Mutating a nanobody against a thioredoxin-like protein

The target, a thioredoxin-like fold domain-containing protein from Chloroflexota, possibly one domain of it: MSEIQVLLVSSFGCKPCQRVKERLQQLRAVFPELRVEEVDLGSEEGTALALRYRLAALPGIVINGRMALVGDVPEALLRQELEAARRVQAR

The starting nanobody (VHH): QVQLVESGGGLVQPGGRLRLSCAASGFIFSFIPMQWYRQSPGTERELVAAISPFNGDTDYGDSVKGRFTISRDNAKTTVYLEMNSLKPEDTATYYCSAVQGKRNYWGRGTQVTVSS

Predicted starting complex, target first:
């Protein structure tokens, strides 16, 4: 089964980051192939992602290596992007 | 190297105001959460205010909400704490902190004394 890899670029004390993380955890019930990893903005990887994509808000939501969404993204948009990622992998 | 230098502390009467500054270097300033803590002798450091990277969301300790304002100036790589309606219980050493990962970096502190 092909996994959908999500990197959540976040920072200590980021309340929108916590809300998006919770929404992604709930979406695992619909997307069992979903894997979520937090990446700290101040880490080498997080900084590289933020510079590469000119990130200007938290969280950054990278799906399968592409910056897909930014900010306090509601569940409906997360689901829409995960459904799109699932369709690409099925092809 | 991360360096944090606080300034602006001093002696002020109750009801007065002060503005603290923290000059920061050694990191990409806009990517770093910045915080103010304070500590009185015999107590643990307590969080006073925090400001996030980028959009600058703020958070405050309950005892200072409505009286203190944290802000940042990316051009000067500086974090501020505007302190209004000061009370004797605000007397403490105030520390600037930068958070990278789960690690806090600290300045040397600046003393604030609120007394008649």
């Amino acid at each position: 089964m092909s996994e959908i890899q999500v990197l959540l670029v976040s920072s200590f004390g980021c309340k929108p980051c916590q809300r998006v993380k919770e929404r992604l955890q709930q979406l695992r019930a619909v997307f069992p192939e979903l894997r979520v990893e937090e990446v700290d903005l101040g880490s080498e990887e997080g900084t590289a992602l933020a510079l590469r994509y000119r990130l200007a808000a938290l969280p950054g939501i990278v799906i399968n290596g592409r910056m897909a969404l930014v900010g306090d993204v509601p569940e409906a948009l997360l689901r829409q992007e995960l459904e799109a990622a699932r369709r690409v992998q099925a092809r | 190297q991360v360096q944090l230098v606080e300034s602006g502390g001093g002696l002020v009467q109750p009801g007065g105001r002060l503005r603290l500054s923290c000059a920061a270097s050694g990191f990409i300033f806009s990517f770093i959460p910045m915080q103010w803590y304070r500590q009185s002798p015999g107590t643990e450091r307590e969080l006073v205010a925090a400001i996030s990277p980028f959009n600058g969301d703020t958070d405050y300790g309950d005892s200072v909400k409505g009286r203190f304002t944290i802000s940042r100036d990316n051009a000067k790589t500086t974090v501020y704490l505007e302190m209004n309606s000061l009370k004797p219980e605000d007397t403490a050493t105030y520390y600037c902190s930068a958070v990278q990962g789960k690690r806090n970096y600290w300045g040397r502190g600046t003393q604030v004394t609120v007394s008649s």

Residues are numbered sequentially along each chain, not by an antibody scheme. Nothing here is measured in a lab: every structure is modelled, and every effect is judged from the predicted interface.

The site spans loops and helices around the target's strand residue D40. At the start, the binder's F31 (CDR1) rests on target L41, T47, A50 and L51. In CDR2, P53 meets target S11, L41 and L58, F54 lies against target L41 and the L55–L58 loop, and D59 forms a salt bridge with target K15. In CDR3, V99 touches target F12, Q100 touches target G42, and the G101 backbone hydrogen-bonds to target D40.

Each mutant is built on the best design so far and compared with it. Mutations are always in the binder.

1. What F54->L does to predicted binding is strengthen it. Leucine reaches the same target residues as phenylalanine: L41, L55, A56, A57 and L58. Both suit this nonpolar patch, and the contacts do not explain the preference, though a smaller, more flexible side chain may settle in more easily. L54 is carried forward.

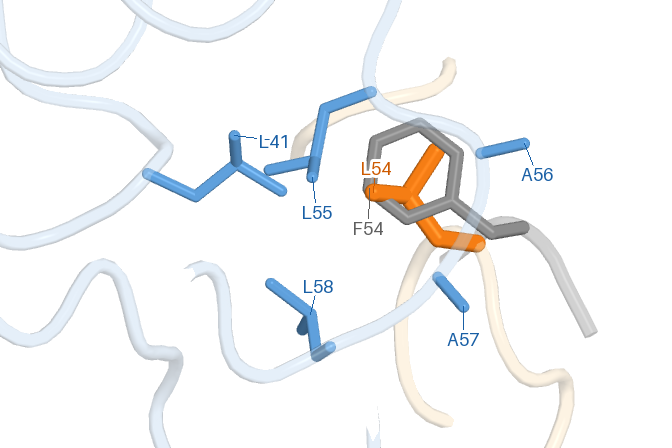
F54->L beside target L41 and L55–L58, with the old side chain gray, the new one orange and target residues blue. These views use one predicted model apiece and draw its polar contacts as dashes; the discussion ignores those that don't recur across predictions.

2. The binder with F31->W/I32->V/G101->F is a much weaker predicted hit than the best design so far. The model cannot place it reliably, so its contacts are unknown. Tryptophan may crowd the space F31 fills against target L41 and the nearby helix, while phenylalanine adds bulk where G101 bonds to target D40. I32 only grazes target G42. No single mutation can be blamed.

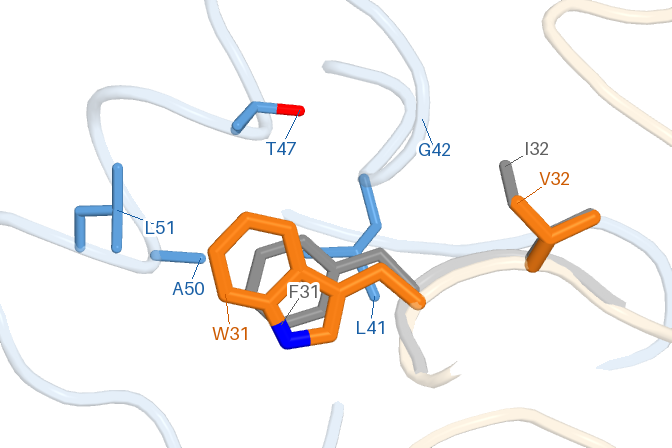
F31->W and I32->V near target L41, G42, T47, A50 and L51.

3. With L54->V, the binder's modelled hold on the target loosens sharply, and no dependable arrangement emerges. Valine is also hydrophobic, but it is shorter and branches next to the backbone. It probably cannot span target L41 and L55–L58 as leucine and phenylalanine do, which suggests that shape matters here as well as hydrophobicity.

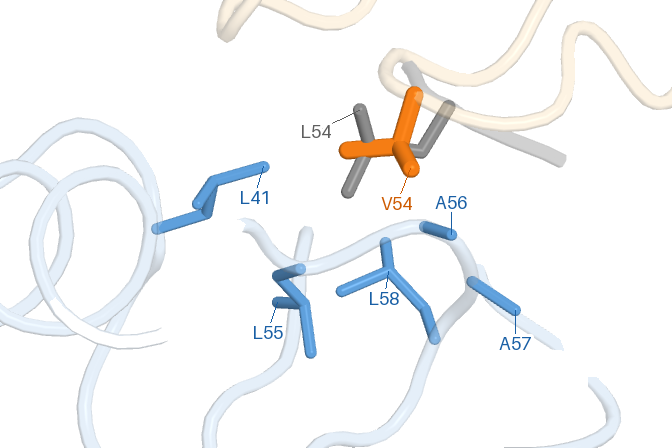
L54->V beside target L41 and L55–L58.

4. Spanning all three CDRs, P33->F/N55->T/Q100->L greatly weakens predicted binding and leaves the placement uncertain. Beforehand, the binder's P33 brushes target S11 and F12, N55 has no lasting contact, and Q100 hydrogen-bonds to the backbone of target G42. Leucine's side chain cannot make that bond, and replacing proline may reshape CDR1. Either could contribute.

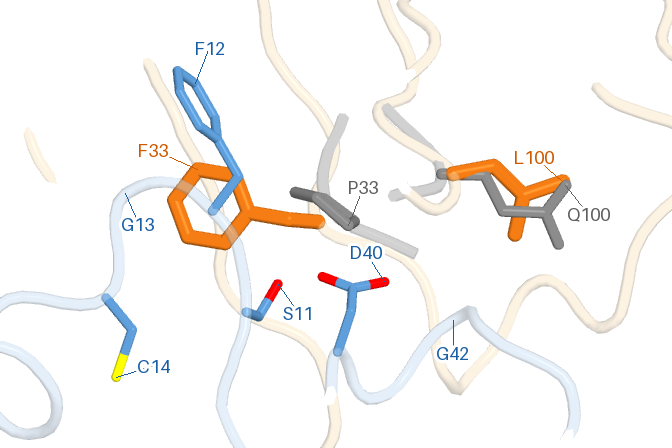
P33->F and Q100->L near target S11, F12, D40 and G42.

5. I32->V/Q35->N/N55->Q is predicted to weaken binding. The longer Q55 gains contact with target A57 and a hydrogen bond to the backbone of target L58. However, the shortened V32 and N35 lose their light touches on target G42 and F12, and the binder's Q100 no longer rests against G42. A new hydrogen bond need not outweigh small losses elsewhere.

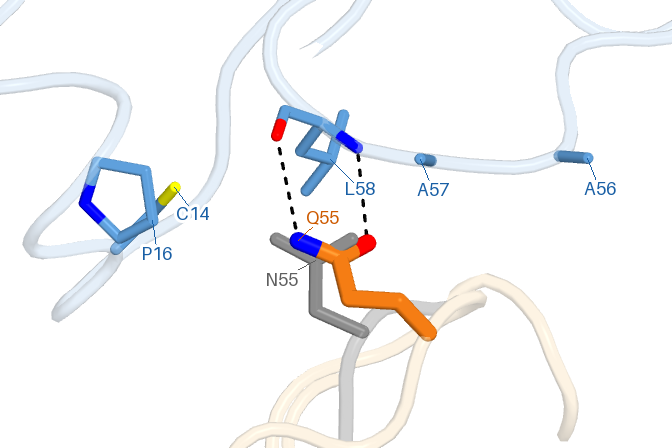
N55->Q near target P16, A56, A57 and L58.

6. What F31->Y/P53->S/Q100->M does to computed binding is weaken it. Y31 keeps all of phenylalanine's partners. S53 trades proline's packing on target S11 and L41 for a hydrogen bond to S11, and M100 loses both the bond to target G42 and the contact with it. These losses are plausible causes, but they are not tested separately.

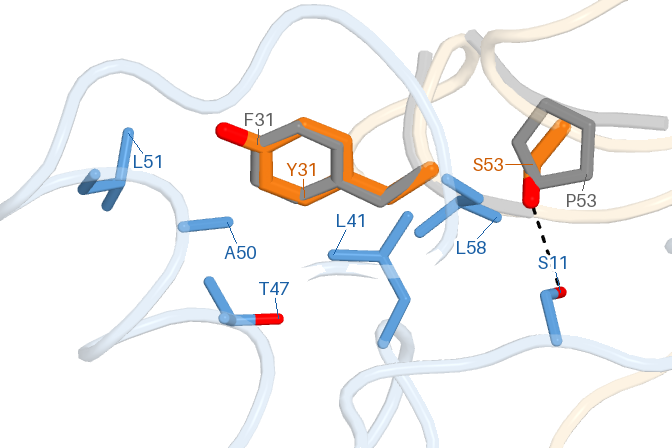
F31->Y and P53->S near target S11, L41, T47, A50, L51 and L58.

7. The binder with F31->D/Q35->Y/Q100->N is a far weaker hit in the prediction, with no trustworthy position on the target. Aspartate replaces a ring with a charge, a poor chemical match for target L41, A50 and L51. Tyrosine adds bulk near target F12, and asparagine may be too short to bond to target G42. Their separate effects are unknown.

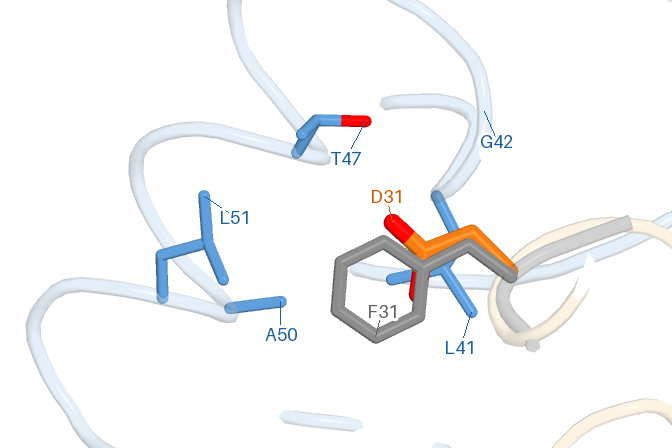
F31->D, laid onto the earlier design's pose, near target L41, T47, A50 and L51.

8. With I28->V/G56->L, the predicted hold on the target tightens. In CDR1, I28 only skims target T47 and L51, and V28 makes no lasting contact. In CDR2, neither G56 nor L56 engages the target steadily. These contacts do not explain the gain, which may come from loop shape. Both mutations are carried forward.

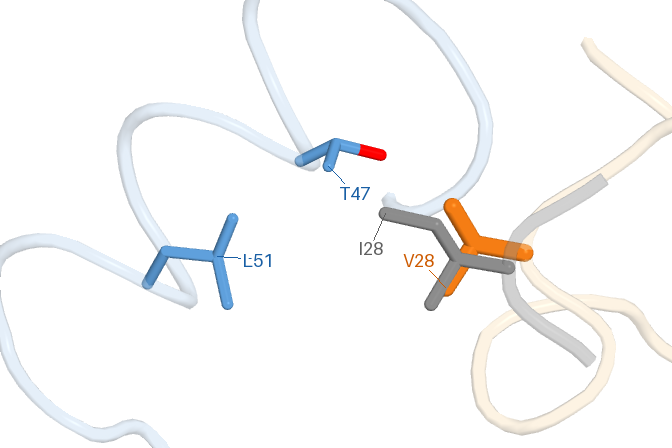
I28->V near target T47 and L51.

9. The CDR3 pair G101->D/K102->G weakens modelled binding. D101 gains contact with target S43, but loses the backbone bond to target D40 and brings its own negative charge close to that residue. Position 102 stays clear of the target. Farther away, the salt bridge from binder D59 to target K15 disappears, so the cost may not be local.

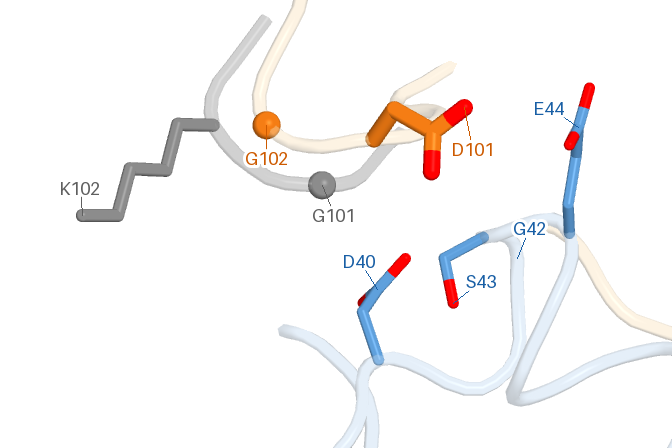
G101->D and K102->G near target D40, G42, S43 and E44.

10. F31->Y/P33->E/D57->I greatly weakens predicted binding. Y31 keeps its packing and adds a hydrogen bond to the backbone of target A50. E33 still touches target F12, I57 trades a graze of target P16 for contact with G13, and binder V28 reaches target T47. But three links break: binder L54 to target L55, D59 to target K15, and the Q100 bond to target G42. The whole binder may be sitting less well.

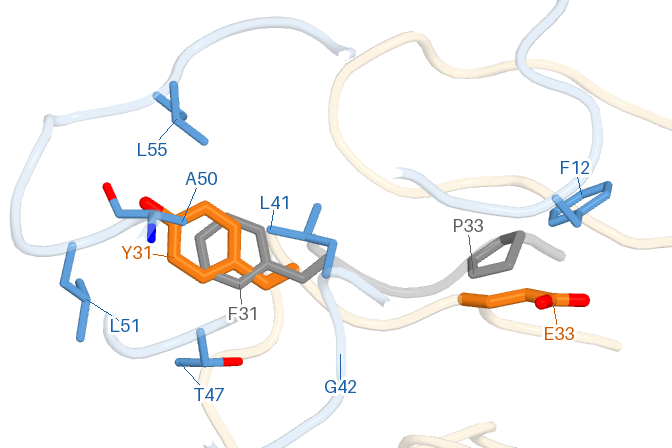
F31->Y and P33->E near target F12, L41, T47, A50 and L51.

11. What L54->V/G101->F does to expected binding is weaken it severely, and the model settles on no clear complex. Valine at 54 is already very costly alone, probably for lack of reach across target L41 and L55–L58. This mutant therefore says little about phenylalanine beside target D40, except that it offers no rescue.

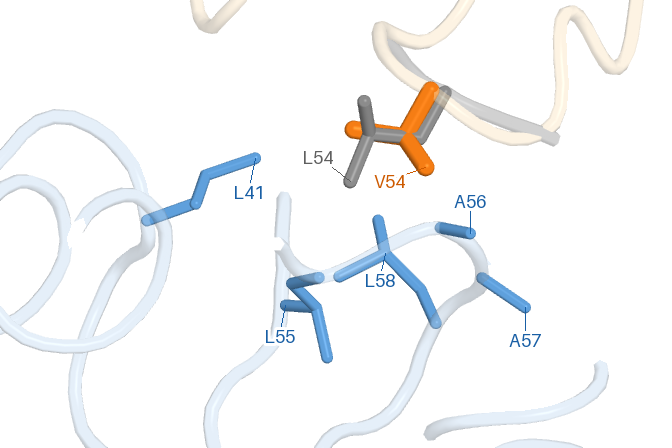
L54->V against target L41 and L55–L58.

12. The binder with F31->I/L54->S is a much poorer predicted hit and cannot be positioned with confidence. Both side chains that flank target L41 shrink at once. Isoleucine lacks the flat ring that lies against target T47, A50 and L51, while small, polar serine would probably leave the target's L55–L58 loop poorly covered.

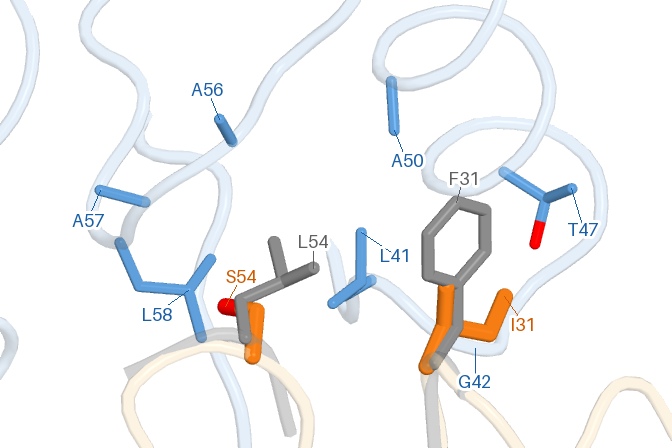
F31->I and L54->S, laid onto the earlier design's pose, near target L41, T47, A50 and A56–L58.

13. With F31->W/G101->Q, the computed hold loosens greatly, and the binding geometry is unresolved. Tryptophan may be too large for the space beside target L41 and L51. However, both mutants containing W31 also change position 101, whose backbone bonds to target D40, so neither isolates the larger ring.

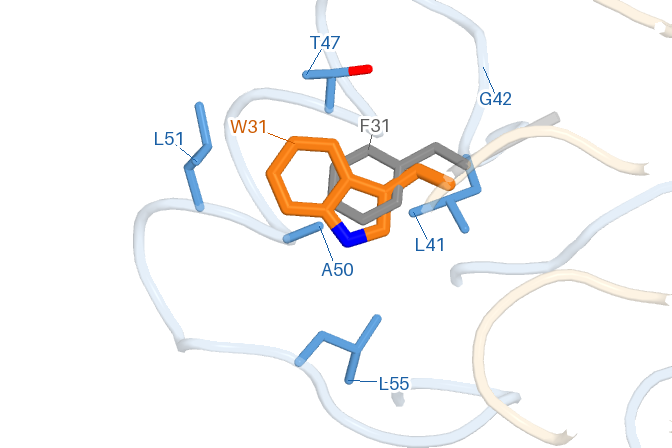
F31->W near target L41, T47, A50, L51 and L55.

14. The CDR2 mutation S52->G weakens predicted binding. Neither residue touches the target steadily, but the neighbours shift: target L58 loses a contact it now has with binder N55 and gains one with binder L56. Glycine may let the loop rearrange, with an effect that depends on the rest of the binder.

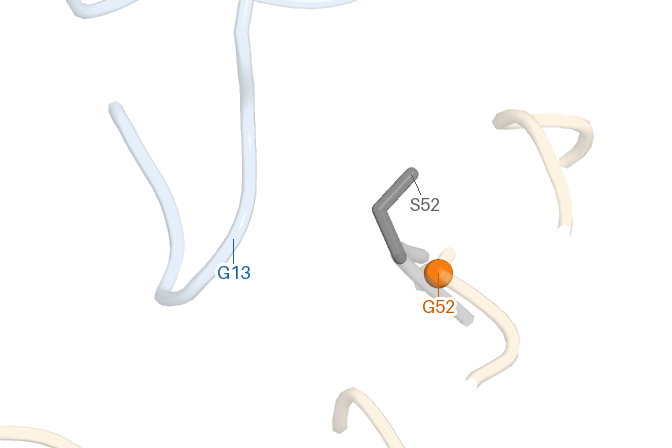
S52->G near target G13.

15. L54->E/G101->P is predicted to weaken binding severely, leaving no credible placement. Glutamate would put a charge against the nonpolar target L41 and L55–L58. Proline restricts the backbone and lacks the amide hydrogen that could bond to target D40. Either change could be enough.

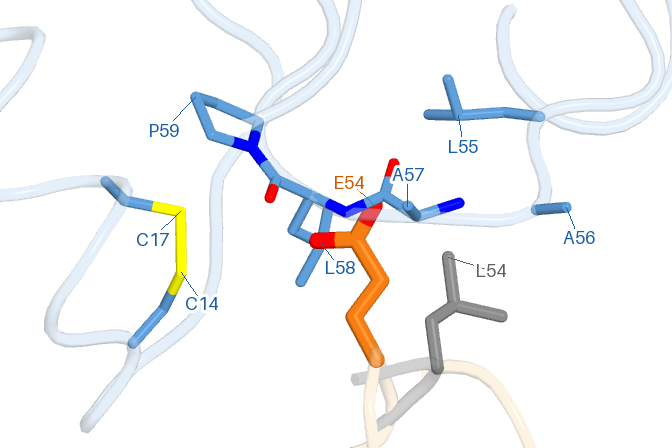
L54->E, laid onto the earlier design's pose, near target C14, C17 and L55–P59.

16. What K102->G does to modelled binding is weaken it greatly. Position 102 has no stable target contact before or after, yet binder V99 leaves target F12 and the D59 salt bridge to target K15 breaks. K102 may support the CDR3 shape that seats the binder. This mutation could also account for the decline in mutant 9, which loses the same bridge.

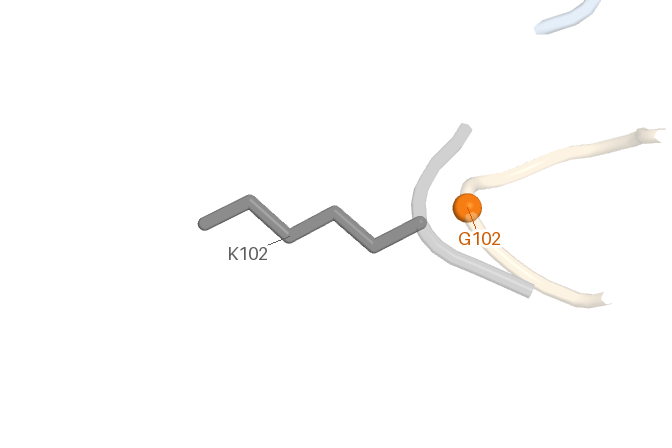
K102->G, with no target residue close enough to be drawn.

17. The binder with D59->P is a far weaker predicted hit, and its position becomes uncertain. Aspartate lies against target K15 and pairs with its positive charge. Proline removes that pairing and may also distort the binder's backbone, so the loss cannot be assigned to charge alone.

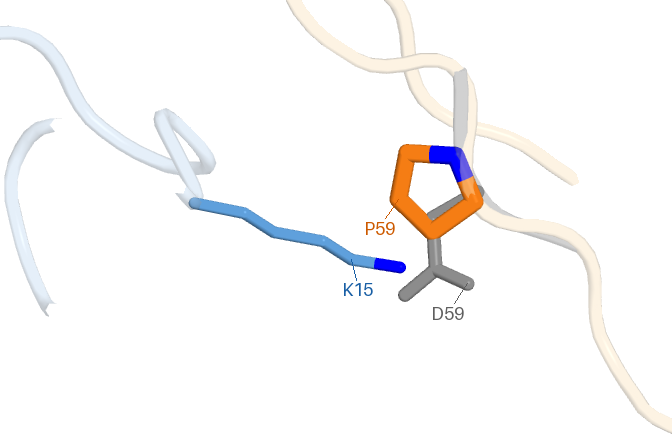
D59->P, laid onto the earlier design's pose, beside target K15.

18. With S52->G/G101->D/N104->D, the predicted hold on the target tightens. D101 touches target S43 and, unlike in mutant 9, keeps the backbone bond to target D40 despite their like charges. K102 is intact this time. Positions 52 and 104 make no lasting contact. Since S52->G is unfavorable alone, the gain belongs to the combination, and the contacts explain it only partly. All three are carried forward.

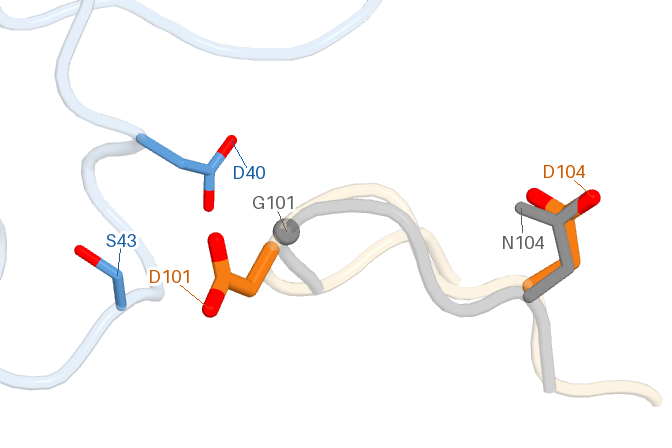
G101->D and N104->D, with target D40 and S43.

19. Across CDR2 and CDR3, L54->I/N55->D/D101->S sharply weakens computed binding, and no reliable complex forms in the model. Isoleucine, like valine, branches near the backbone and may fit target L41 and L55–L58 poorly. By now binder N55 rests on target A57 and L58 and bonds to the L58 backbone; aspartate's side chain cannot donate such a bond. Serine may also lose the contact with target S43. None is tested alone.

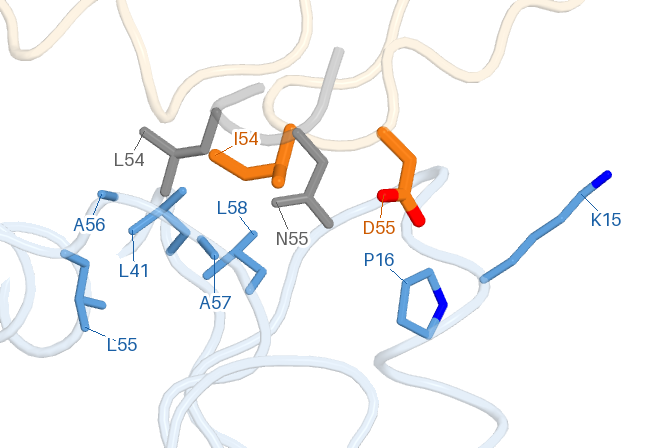
L54->I and N55->D near target K15, P16, L41 and L55–L58.

The best design overall is mutant 18, carrying I28->V/S52->G/F54->L/G56->L/G101->D/N104->D. It is predicted to bind far better than the start, although its modelled interface is only moderately confident.

Its sequence: QVQLVESGGGLVQPGGRLRLSCAASGFVFSFIPMQWYRQSPGTERELVAAIGPLNLDTDYGDSVKGRFTISRDNAKTTVYLEMNSLKPEDTATYYCSAVQDKRDYWGRGTQVTVSS

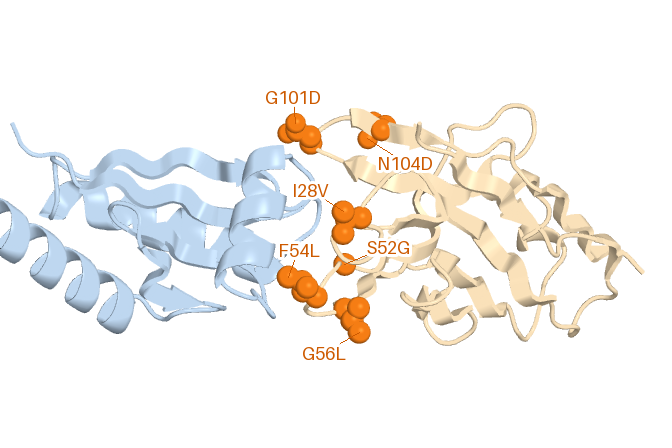
The whole final complex, with the target pale blue, the binder pale orange and side chains that differ from the start as orange spheres.

The predictions favor a binder that covers the hydrophobic surface around target L41 from two sides. Position 31 presents phenylalanine to target T47, A50 and L51; every replacement fares worse, though always alongside other mutations. Position 54 presents leucine to target L55–L58, where it outperforms phenylalanine and valine does much worse. Binder P53 adds contact with target S11 and L41, while P33, Q35 and V99 gather around target F12.

Around this core, the predictions favor well-placed polar partners: binder D59 for target K15, and N55 and Q100 for the backbones of target L58 and G42. At binder position 101 they favor keeping the backbone bond to target D40, with aspartate acceptable in the final combination.

They argue against valine at 54, proline at 59 and glycine at 102, and less directly against charged or small polar residues on the hydrophobic patch. Residues that stay clear of the target still matter, so a promising new contact is best judged by whether the existing ones survive it.